Engineer: The target is a bacterial DUF1491 family protein: MTDDRIPTEIWVTAVMRQCMTKGIPVTVAHKGAIAAGTVMVKIFVQGQGCKLLNQSRDENGNLGWMDIFDGSLVEERKADDYIRRTTSRDPDIWVVEVEDKSGANPFEGKVF

The starting nanobody, numbered sequentially along its chain, is: QVQLQESGGGLVQAGGSLRLSCAASGRTSIIKAMGWFRQAPGKEREFVTAILWKAGATNYADSVKGRFTISRDNAKNTAYLQMNSLKPEDTAVYYCAGDDLPTLLPIDDYQYWGQGTQVTVSS

In silico complex, binder last:
């Protein structure tokens, strides 16, 4: 699991800087565990809705993302309610929000 | 909106094996995680294992690691618990649980629960 060696805070910070360079509004809506927290990404697609991706691993340990709403864009209130329930259960996760008309995941990686 | 039904419980001798199934029905697309819990008489319900539905990552309680294996069949909306090398202390009611959050945490606040199936391991 060599790709676990970068502390989550460092990784999130690097991705946020990349977003800022591209003019993509980005914020950390919830800070999680500095070293090993997982990331949930809210992608606000202006005029269409929100996508939520949750960082996950498969049975072989490979990193990727679960699309919470299975490719659908949902109202922001639904996404925010889901985020609140998730962080209440596991406060170690990070939540990063971006606004990007492309709907792209700024962290990249495959979707399961 | 989601119903879970366990099957496969029963009486088995120590050292034996048993396979539990948990079939989900209803609005199963909202399920992001499935888990197994167990409760022996007079004890609190305890975490056994969980799996992330599409991703496939798992978590196991230390007491069952190496002996129990969780798996799933997404097409059938069914989770399985293969229990090998059973011991008398594995005797319990086993509950299937499902949740719409993608959690592997060993806490029992899952949103959906089955009725339980009895597993009895005799000496």
């Amino acid at each position: 699991m060599t790709d676990d060696r970068i502390p989550t805070e460092i990784w999130v910070t690097a991705v946020m800087r990349q977003c800022m360079t591209k003019g993509i509004p980005v914020t950390v809506a919830h800070k999680g565990a500095i070293a090993a927290g997982t990331v949930m990404v809210k992608i606000f697609v202006q005029g269409q809705g929100c996508k939520l991706l949750n960082q996950s691993r498969d049975e072989n340990g490979n990193l990727g993302w679960m699309d919470i709403f299975d490719g659908s864009l949902v109202e922001e209130r639904k996404a925010d309610d889901y985020i609140r329930r998730t962080t209440s259960r596991d406060p170690d996760i990070w939540v990063v929000e971006v606004e990007d008309k492309s709907g792209a995941n700024p962290f990249e990686g495959k979707v399961f | 909106q989601v119903q879970l039904q366990e099957s496969g419980g029963g009486l088995v001798q120590a050292g034996g094996s048993l396979r539990l199934s948990c079939a989900a029905s209803g609005r199963t697309s909202i399920i992001k995680a499935m888990g197994w819990f167990r409760q022996a008489p007079g004890k609190e319900r305890e975490f056994v294992t969980a799996i992330l539905w599409k991703a496939g990552a798992t978590n196991y309680a230390d007491s069952v690691k190496g002996r129990f294996t969780i798996s799933r069949d997404n097409a059938k909306n069914t989770a399985y618990l293969q229990m090998n090398s059973l011991k008398p202390e594995d005797t319990a009611v086993y509950y299937c649980a499902g949740d719409d959050l993608p959690t592997l945490l060993p806490i029992d606040d899952y949103q959906y629960w089955g009725q339980g199936t009895q597993v009895t391991v005799s000496s």

Analyst: Every structure and binding outcome here is a computational prediction, with no assay behind it.

Engineer: Binder A57, in CDR2, rests against target R57, and their backbones share a hydrogen bond. Is A57G affinity-enhancing, affinity-reducing or neutral?

Analyst: It is predicted to enhance affinity, and it becomes the working design. Glycine gives up the packing but keeps the hydrogen bond. Its flexibility may let the backbones pair more comfortably.

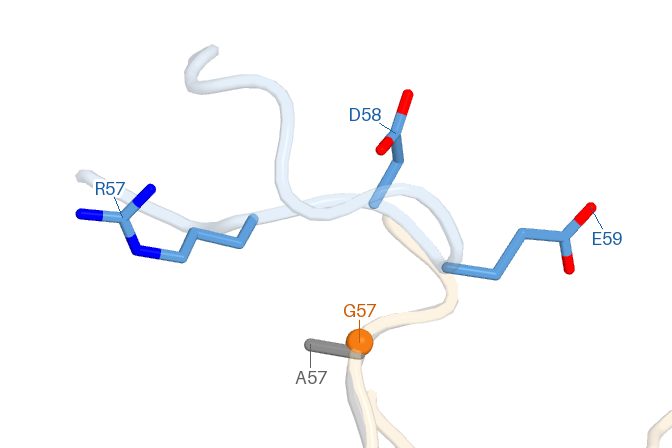
A57G beside target R57, D58 and E59, with the old side chain gray, the new residue orange and the target blue. In every panel, a dashed line is a polar contact in that particular model; the text follows the consensus of the predictions, so the two can differ.

Engineer: Binder L52 touches target S56 and M66, while binder A55 touches target M66 and F112. Would L52Y with A55Y hurt the binder's grip?

Analyst: Yes, predicted binding weakens greatly. The tyrosines keep those partners, and binder Y55 adds a backbone hydrogen bond with target E59. The contacts don't explain the loss, though two large rings may crowd CDR2.

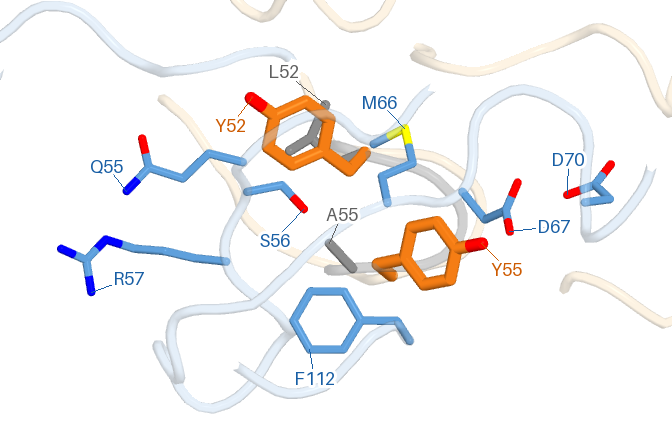
L52Y and A55Y with nearby target residues, including S56, M66 and F112.

Engineer: In CDR3, binder L101 lies against Y82, R85 and R89 on a target helix. What happens to affinity with L101Q?

Analyst: Computed affinity falls. Glutamine touches target Y82 and hydrogen-bonds to T86 and R89, but binder P102 loses target Y82, and binder T103 and L105 lose target R89. Leucine's nonpolar bulk probably seats the loop better.

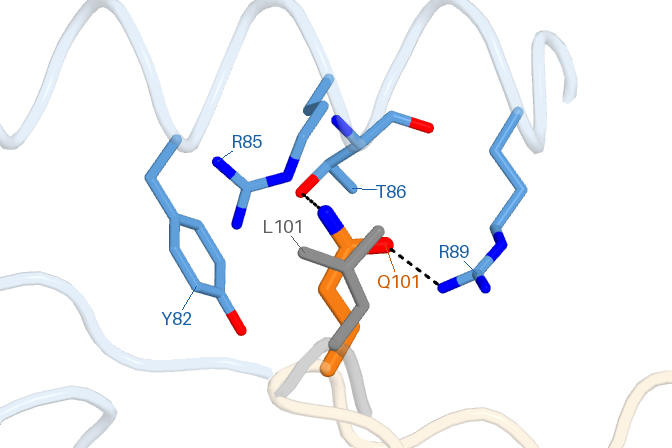
L101Q beside target Y82, R85, T86 and R89.

Engineer: Binder L52 sits against target S56 and M66, and binder G57 pairs with the backbone of target R57. Which way does affinity move with L52V and G57R?

Analyst: Sharply downward in the prediction, with no reliable bound arrangement to inspect. Valine may be too short, or arginine too bulky where glycine suits, but their effects can't be separated.

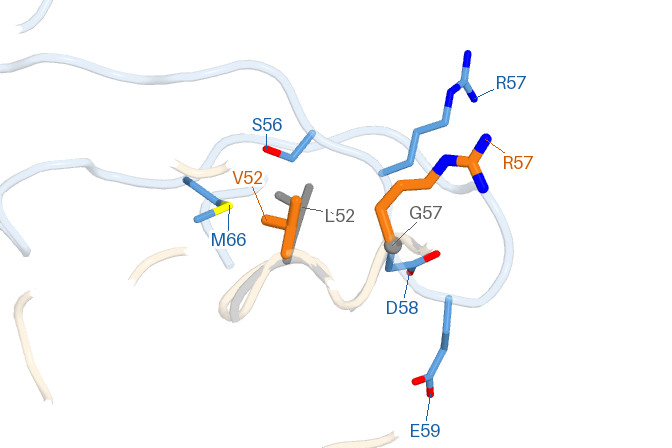
L52V and G57R laid onto the working design's pose, near target S56, R57 and M66.

Engineer: Binder D99 forms a salt bridge with target R89, and binder Q111 only grazes target R85. How would you characterise the impact of D99G with Q111P on the bound state?

Analyst: The modelled bound state is severely destabilised, and no dependable pose emerges. Losing the charge pair could be responsible, as could glycine and proline reshaping CDR3.

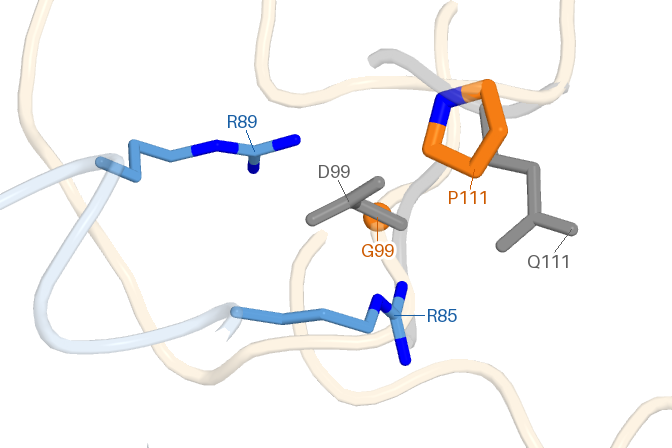
D99G and Q111P laid onto the working design's pose, beside target R85 and R89.

Engineer: Binder P102 contacts target N54, M66, I68 and Y82, and binder I107 leans on target R89. Does P102A with I107T compromise binding relative to the working design?

Analyst: No, it's a predicted improvement, and both mutations join A57G. Alanine still touches target M66, and its backbone now hydrogen-bonds to target N54 and Y82. Threonine only brushes target R89. Replacing proline frees a backbone NH, which may help, though neither mutation is tested alone.

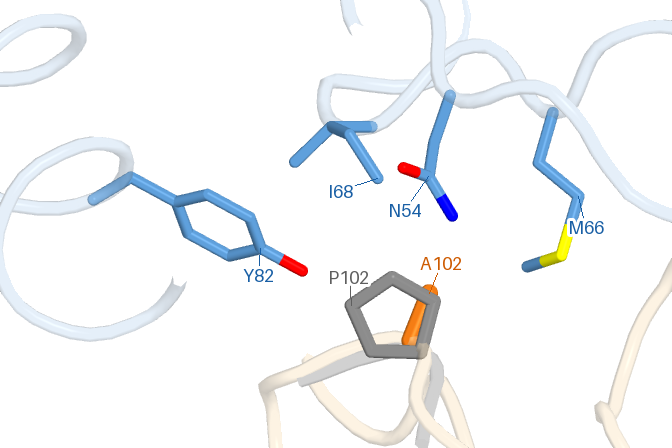
P102A among target N54, M66, I68 and Y82.

Engineer: Binder T103 touches target R89, while binder D108 has no lasting target contact. How would you categorise T103S with D108T?

Analyst: As affinity-enhancing in the prediction, so both enter the working design. Serine hardly reaches target R89 and binder T108 has no steady partner, but binder T107 now settles against that arginine. The pair may help indirectly by adjusting the shape of CDR3.

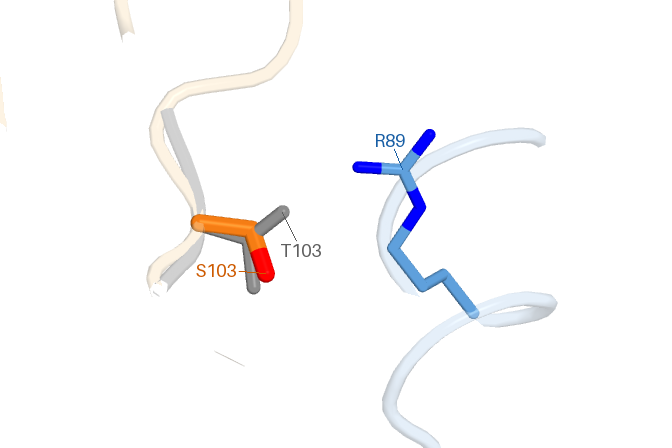
T103S beside target R89.

Engineer: Binder L105 lies against target R89 and D90. Would L105G loosen the binder's hold?

Analyst: Yes, it is expected to weaken binding. Glycine keeps neither contact, and a salt bridge gained between binder framework R72 and target E59 doesn't compensate. This position probably needs a side chain to cover that patch or restrain the loop.

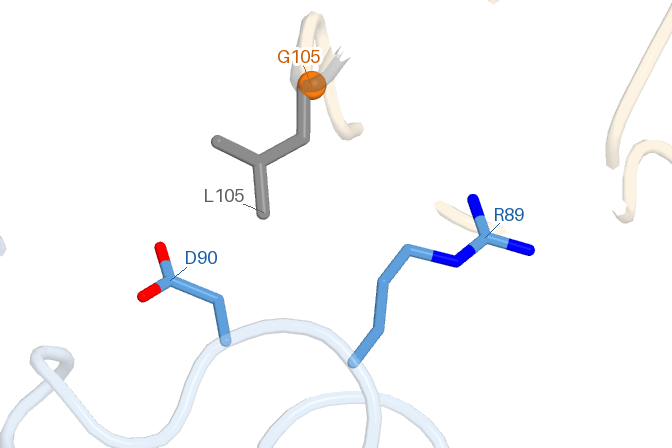
L105G beside target R89 and D90.

Engineer: Binder G56 skims target R57, D58 and E59. What happens to affinity when G56S is introduced?

Analyst: Predicted affinity falls. Serine hydrogen-bonds to the backbone of target R57 and D58, but binder L52 loses target S56 and M66, and binder A55 also loses M66. The new bonds seem to come at the price of drawing CDR2 away from its packing.

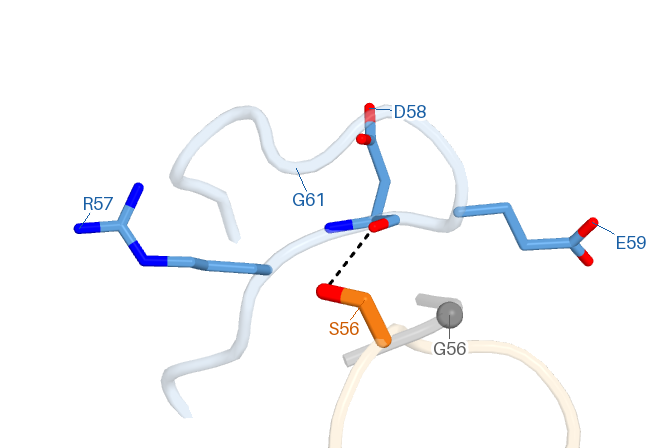
G56S near target R57, D58, E59 and G61.

Engineer: Binder D100 makes a salt bridge with target R85, and its backbone hydrogen-bonds to target Y82. In which direction does D100L move affinity?

Analyst: Steeply downward, by prediction, and the binder has no trustworthy placement. Leucine can't pair with arginine's positive charge, so the mutation probably removes an anchor on the helix.

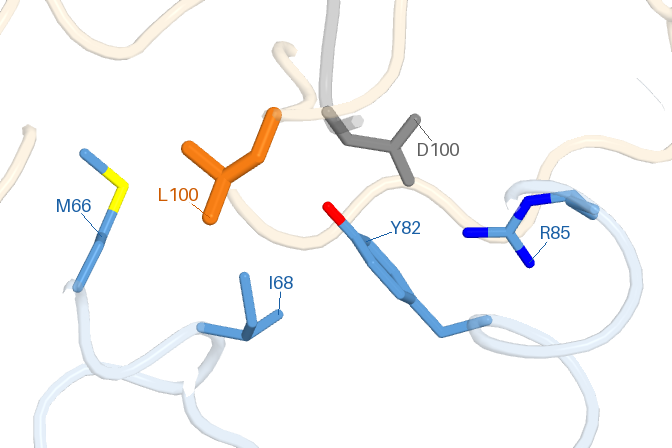
D100L with target M66, I68, Y82 and R85.

Engineer: Binder D99 and T107 both engage target R89, through a salt bridge and packing respectively. What do D99Y and T107Q do to the bound state?

Analyst: They strongly destabilise it in the model. Neither new residue holds a target contact, and the binder shifts. Its CDR1 residue K32 stops packing against target M66 and I68, and its L52 leaves target S56. Both designs that replace D99 fare badly, suggesting that its charge matters, although each carries another mutation.

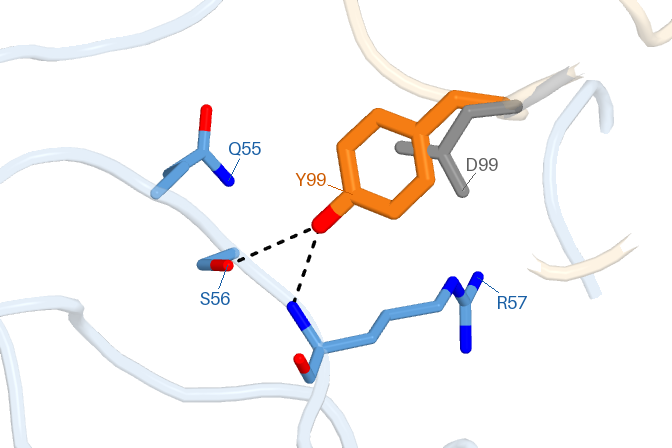
D99Y near target Q55, S56 and R57, with the old binder laid onto the new pose.

Engineer: Binder K54 forms a salt bridge with target D70, and binder A55 rests on target M66 and F112. Does K54W with A55Y compromise binding?

Analyst: Yes, predicted binding suffers badly. Tryptophan trades the salt bridge for contact with target M66, and tyrosine trades alanine's packing for a backbone hydrogen bond to target S56. Binder L52 loses its packing too, and binder G57 its backbone bond. The rings likely disrupt how CDR2 sits.

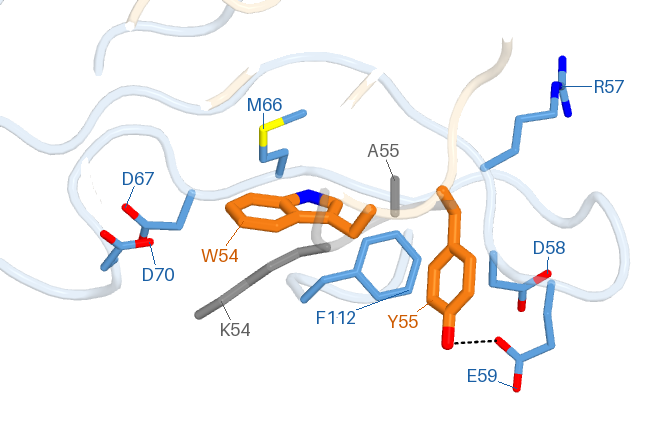
K54W and A55Y with target residues including R57, M66, D70 and F112.

Engineer: Binder A55 meets target M66 and F112, and binder L101 meets target Y82, R85 and R89. Is A55G with L101V enhancing, reducing or neutral for affinity?

Analyst: Strongly affinity-reducing, as computed, with no credible pose from which to read contacts. Trimming both side chains may take away nonpolar packing in CDR2 and CDR3 at once.

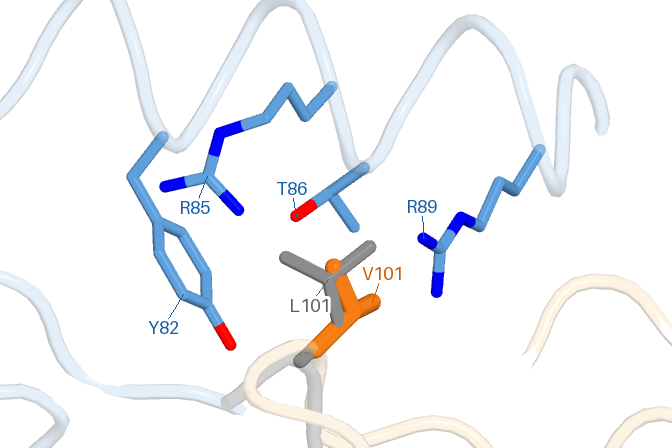
L101V with target Y82, R85, T86 and R89.

Engineer: Binder A55 touches target M66 and F112, while binder L105 covers target R89 and D90. Would A55F with L105A hurt the grip?

Analyst: Yes, the modelled grip is much weaker. Alanine keeps leucine's partners. Phenylalanine spreads over target S56 to D58 and G64 to M66, and target E59 gains a backbone bond with it and a salt bridge with binder R72. However, binder K32 loses its packing against target M66 and I68, and binder L52 loses target S56. The ring may displace its neighbours, though L105A could contribute.

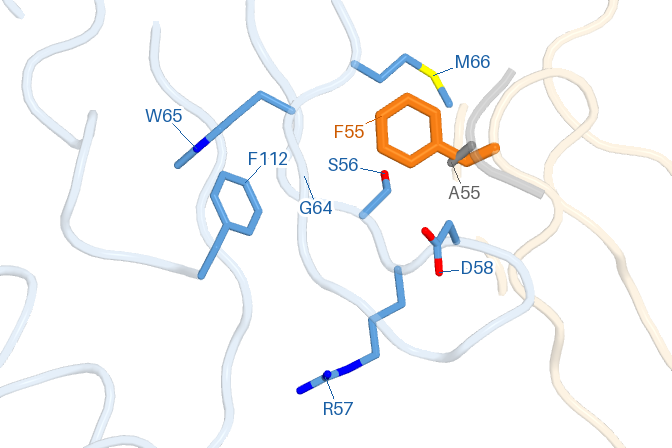
A55F among target S56, R57, D58, G64, W65, M66 and F112.

Engineer: Binder G57 holds target R57 through the backbone alone. What happens to affinity with G57Y?

Analyst: It is predicted to fall. Tyrosine keeps the hydrogen bond and lies against the arginine, but binder L52 loses target S56. Alanine also packs here and also trails glycine, so backbone freedom seems worth more than side-chain contact.

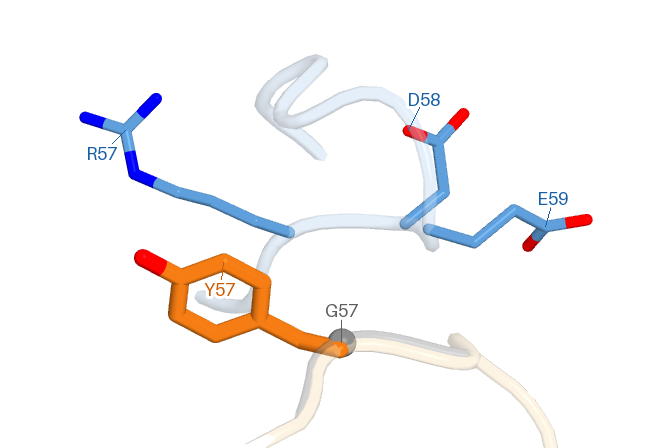
G57Y beside target R57, D58 and E59.

Engineer: Binder K54 pairs with target D70, and binder A55 sits on target M66 and F112. Which way does affinity go with K54L and A55M?

Analyst: Downward, in the prediction. Leucine touches target F112, methionine reaches further across target S56 to D58 and G64, and target E59 bonds to the methionine's backbone and to binder R72. Yet the lysine's salt bridge is gone, and binder K32 loses target M66. Those losses may outweigh the added contact.

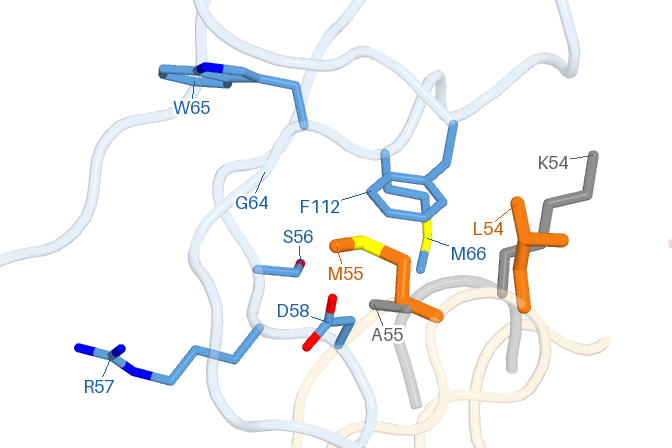
K54L and A55M with target residues including S56, D58, M66 and F112.

Engineer: Binder L105 rests on target R89 and D90. How would you characterise the effect of L105R on the bound state?

Analyst: Its predicted stability is about the same, so the working design keeps leucine. Arginine preserves the packing and adds salt bridges with target D90 and D92. Meanwhile, binder D109 loses its bridge to target R89, and binder L52 loses target S56. Gains and losses plausibly cancel.

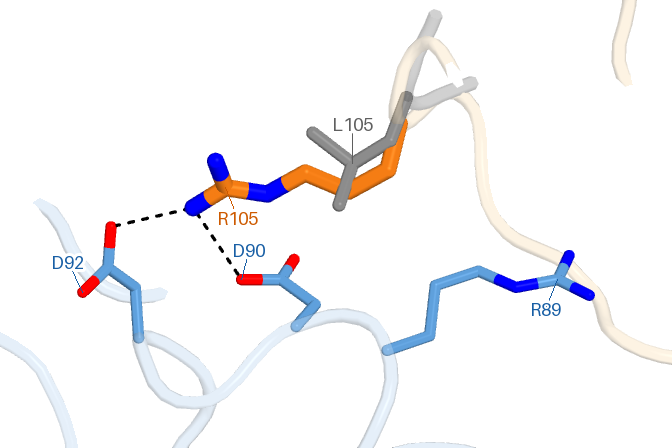
L105R beside target R89, D90 and D92.

Engineer: Binder G56 makes only glancing contact with target R57, D58 and E59. Does G56R compromise binding relative to the working design?

Analyst: Yes, it is expected to. The new arginine touches target R57 and G61 and hydrogen-bonds to the backbone of target R57 and E59. As with serine, binder L52 loses its packing and binder A55 leaves target M66. Two such different replacements having the same effect suggests that the loop's shape depends on glycine.

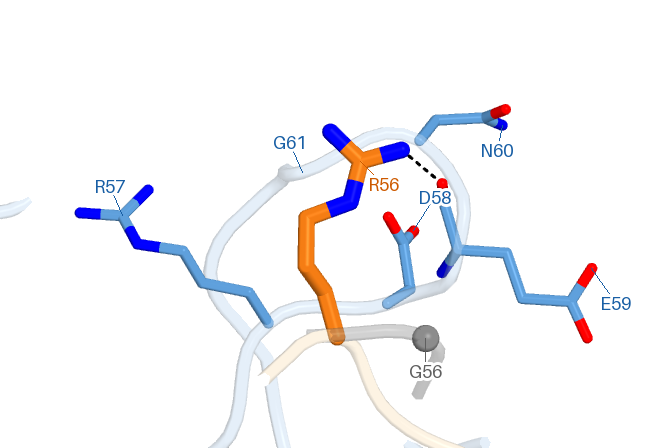
G56R near target R57, D58, E59, N60 and G61.

Engineer: Which design comes out best overall?

Analyst: The one carrying A57G, P102A, T103S, I107T and D108T. It is predicted to bind far better than the start, with a confidently modelled interface: QVQLQESGGGLVQAGGSLRLSCAASGRTSIIKAMGWFRQAPGKEREFVTAILWKAGGTNYADSVKGRFTISRDNAKNTAYLQMNSLKPEDTAVYYCAGDDLASLLPTTDYQYWGQGTQVTVSS

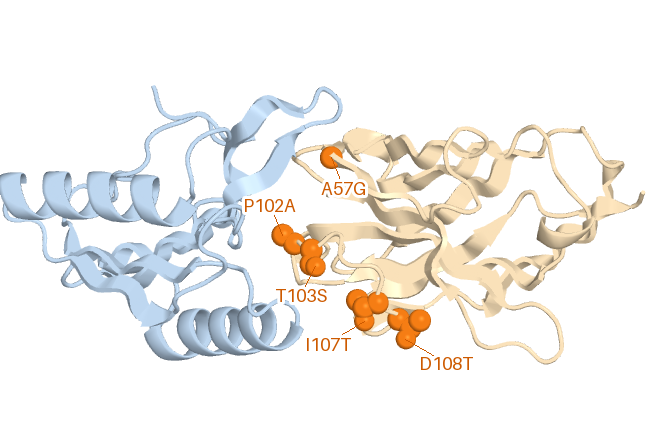
The whole final complex, with the target pale blue, the binder pale orange and the side chains that differ from the start as orange spheres.

Engineer: What does this target want from a binder?

Analyst: At the target helix, the predictions favor acidic side chains alongside nonpolar packing. Binder D100 pairs with target R85, binder D99 and D109 pair with target R89, and binder L101 lies across both arginines and target Y82. Binder position 105 suits a long side chain, either leucine or arginine. Alanine at binder 102 offers its backbone to target N54 and Y82, although it and the small polar residues at 103, 107 and 108 are supported only by paired mutations.

Around target M66, the predictions favor a compact fit from binder K32, L52 and A55, with binder K32 and K54 supplying positive charge to target D70. Glycine is preferred at binder 56 and 57, beside the target strand.

They disfavor removing the salt-bridging residues, making binder 101 polar, or adding bulk at binder 52 and 54 to 57, though several of those changes appear only in combination. Extra contacts at one residue tend not to pay when its neighbours lose theirs.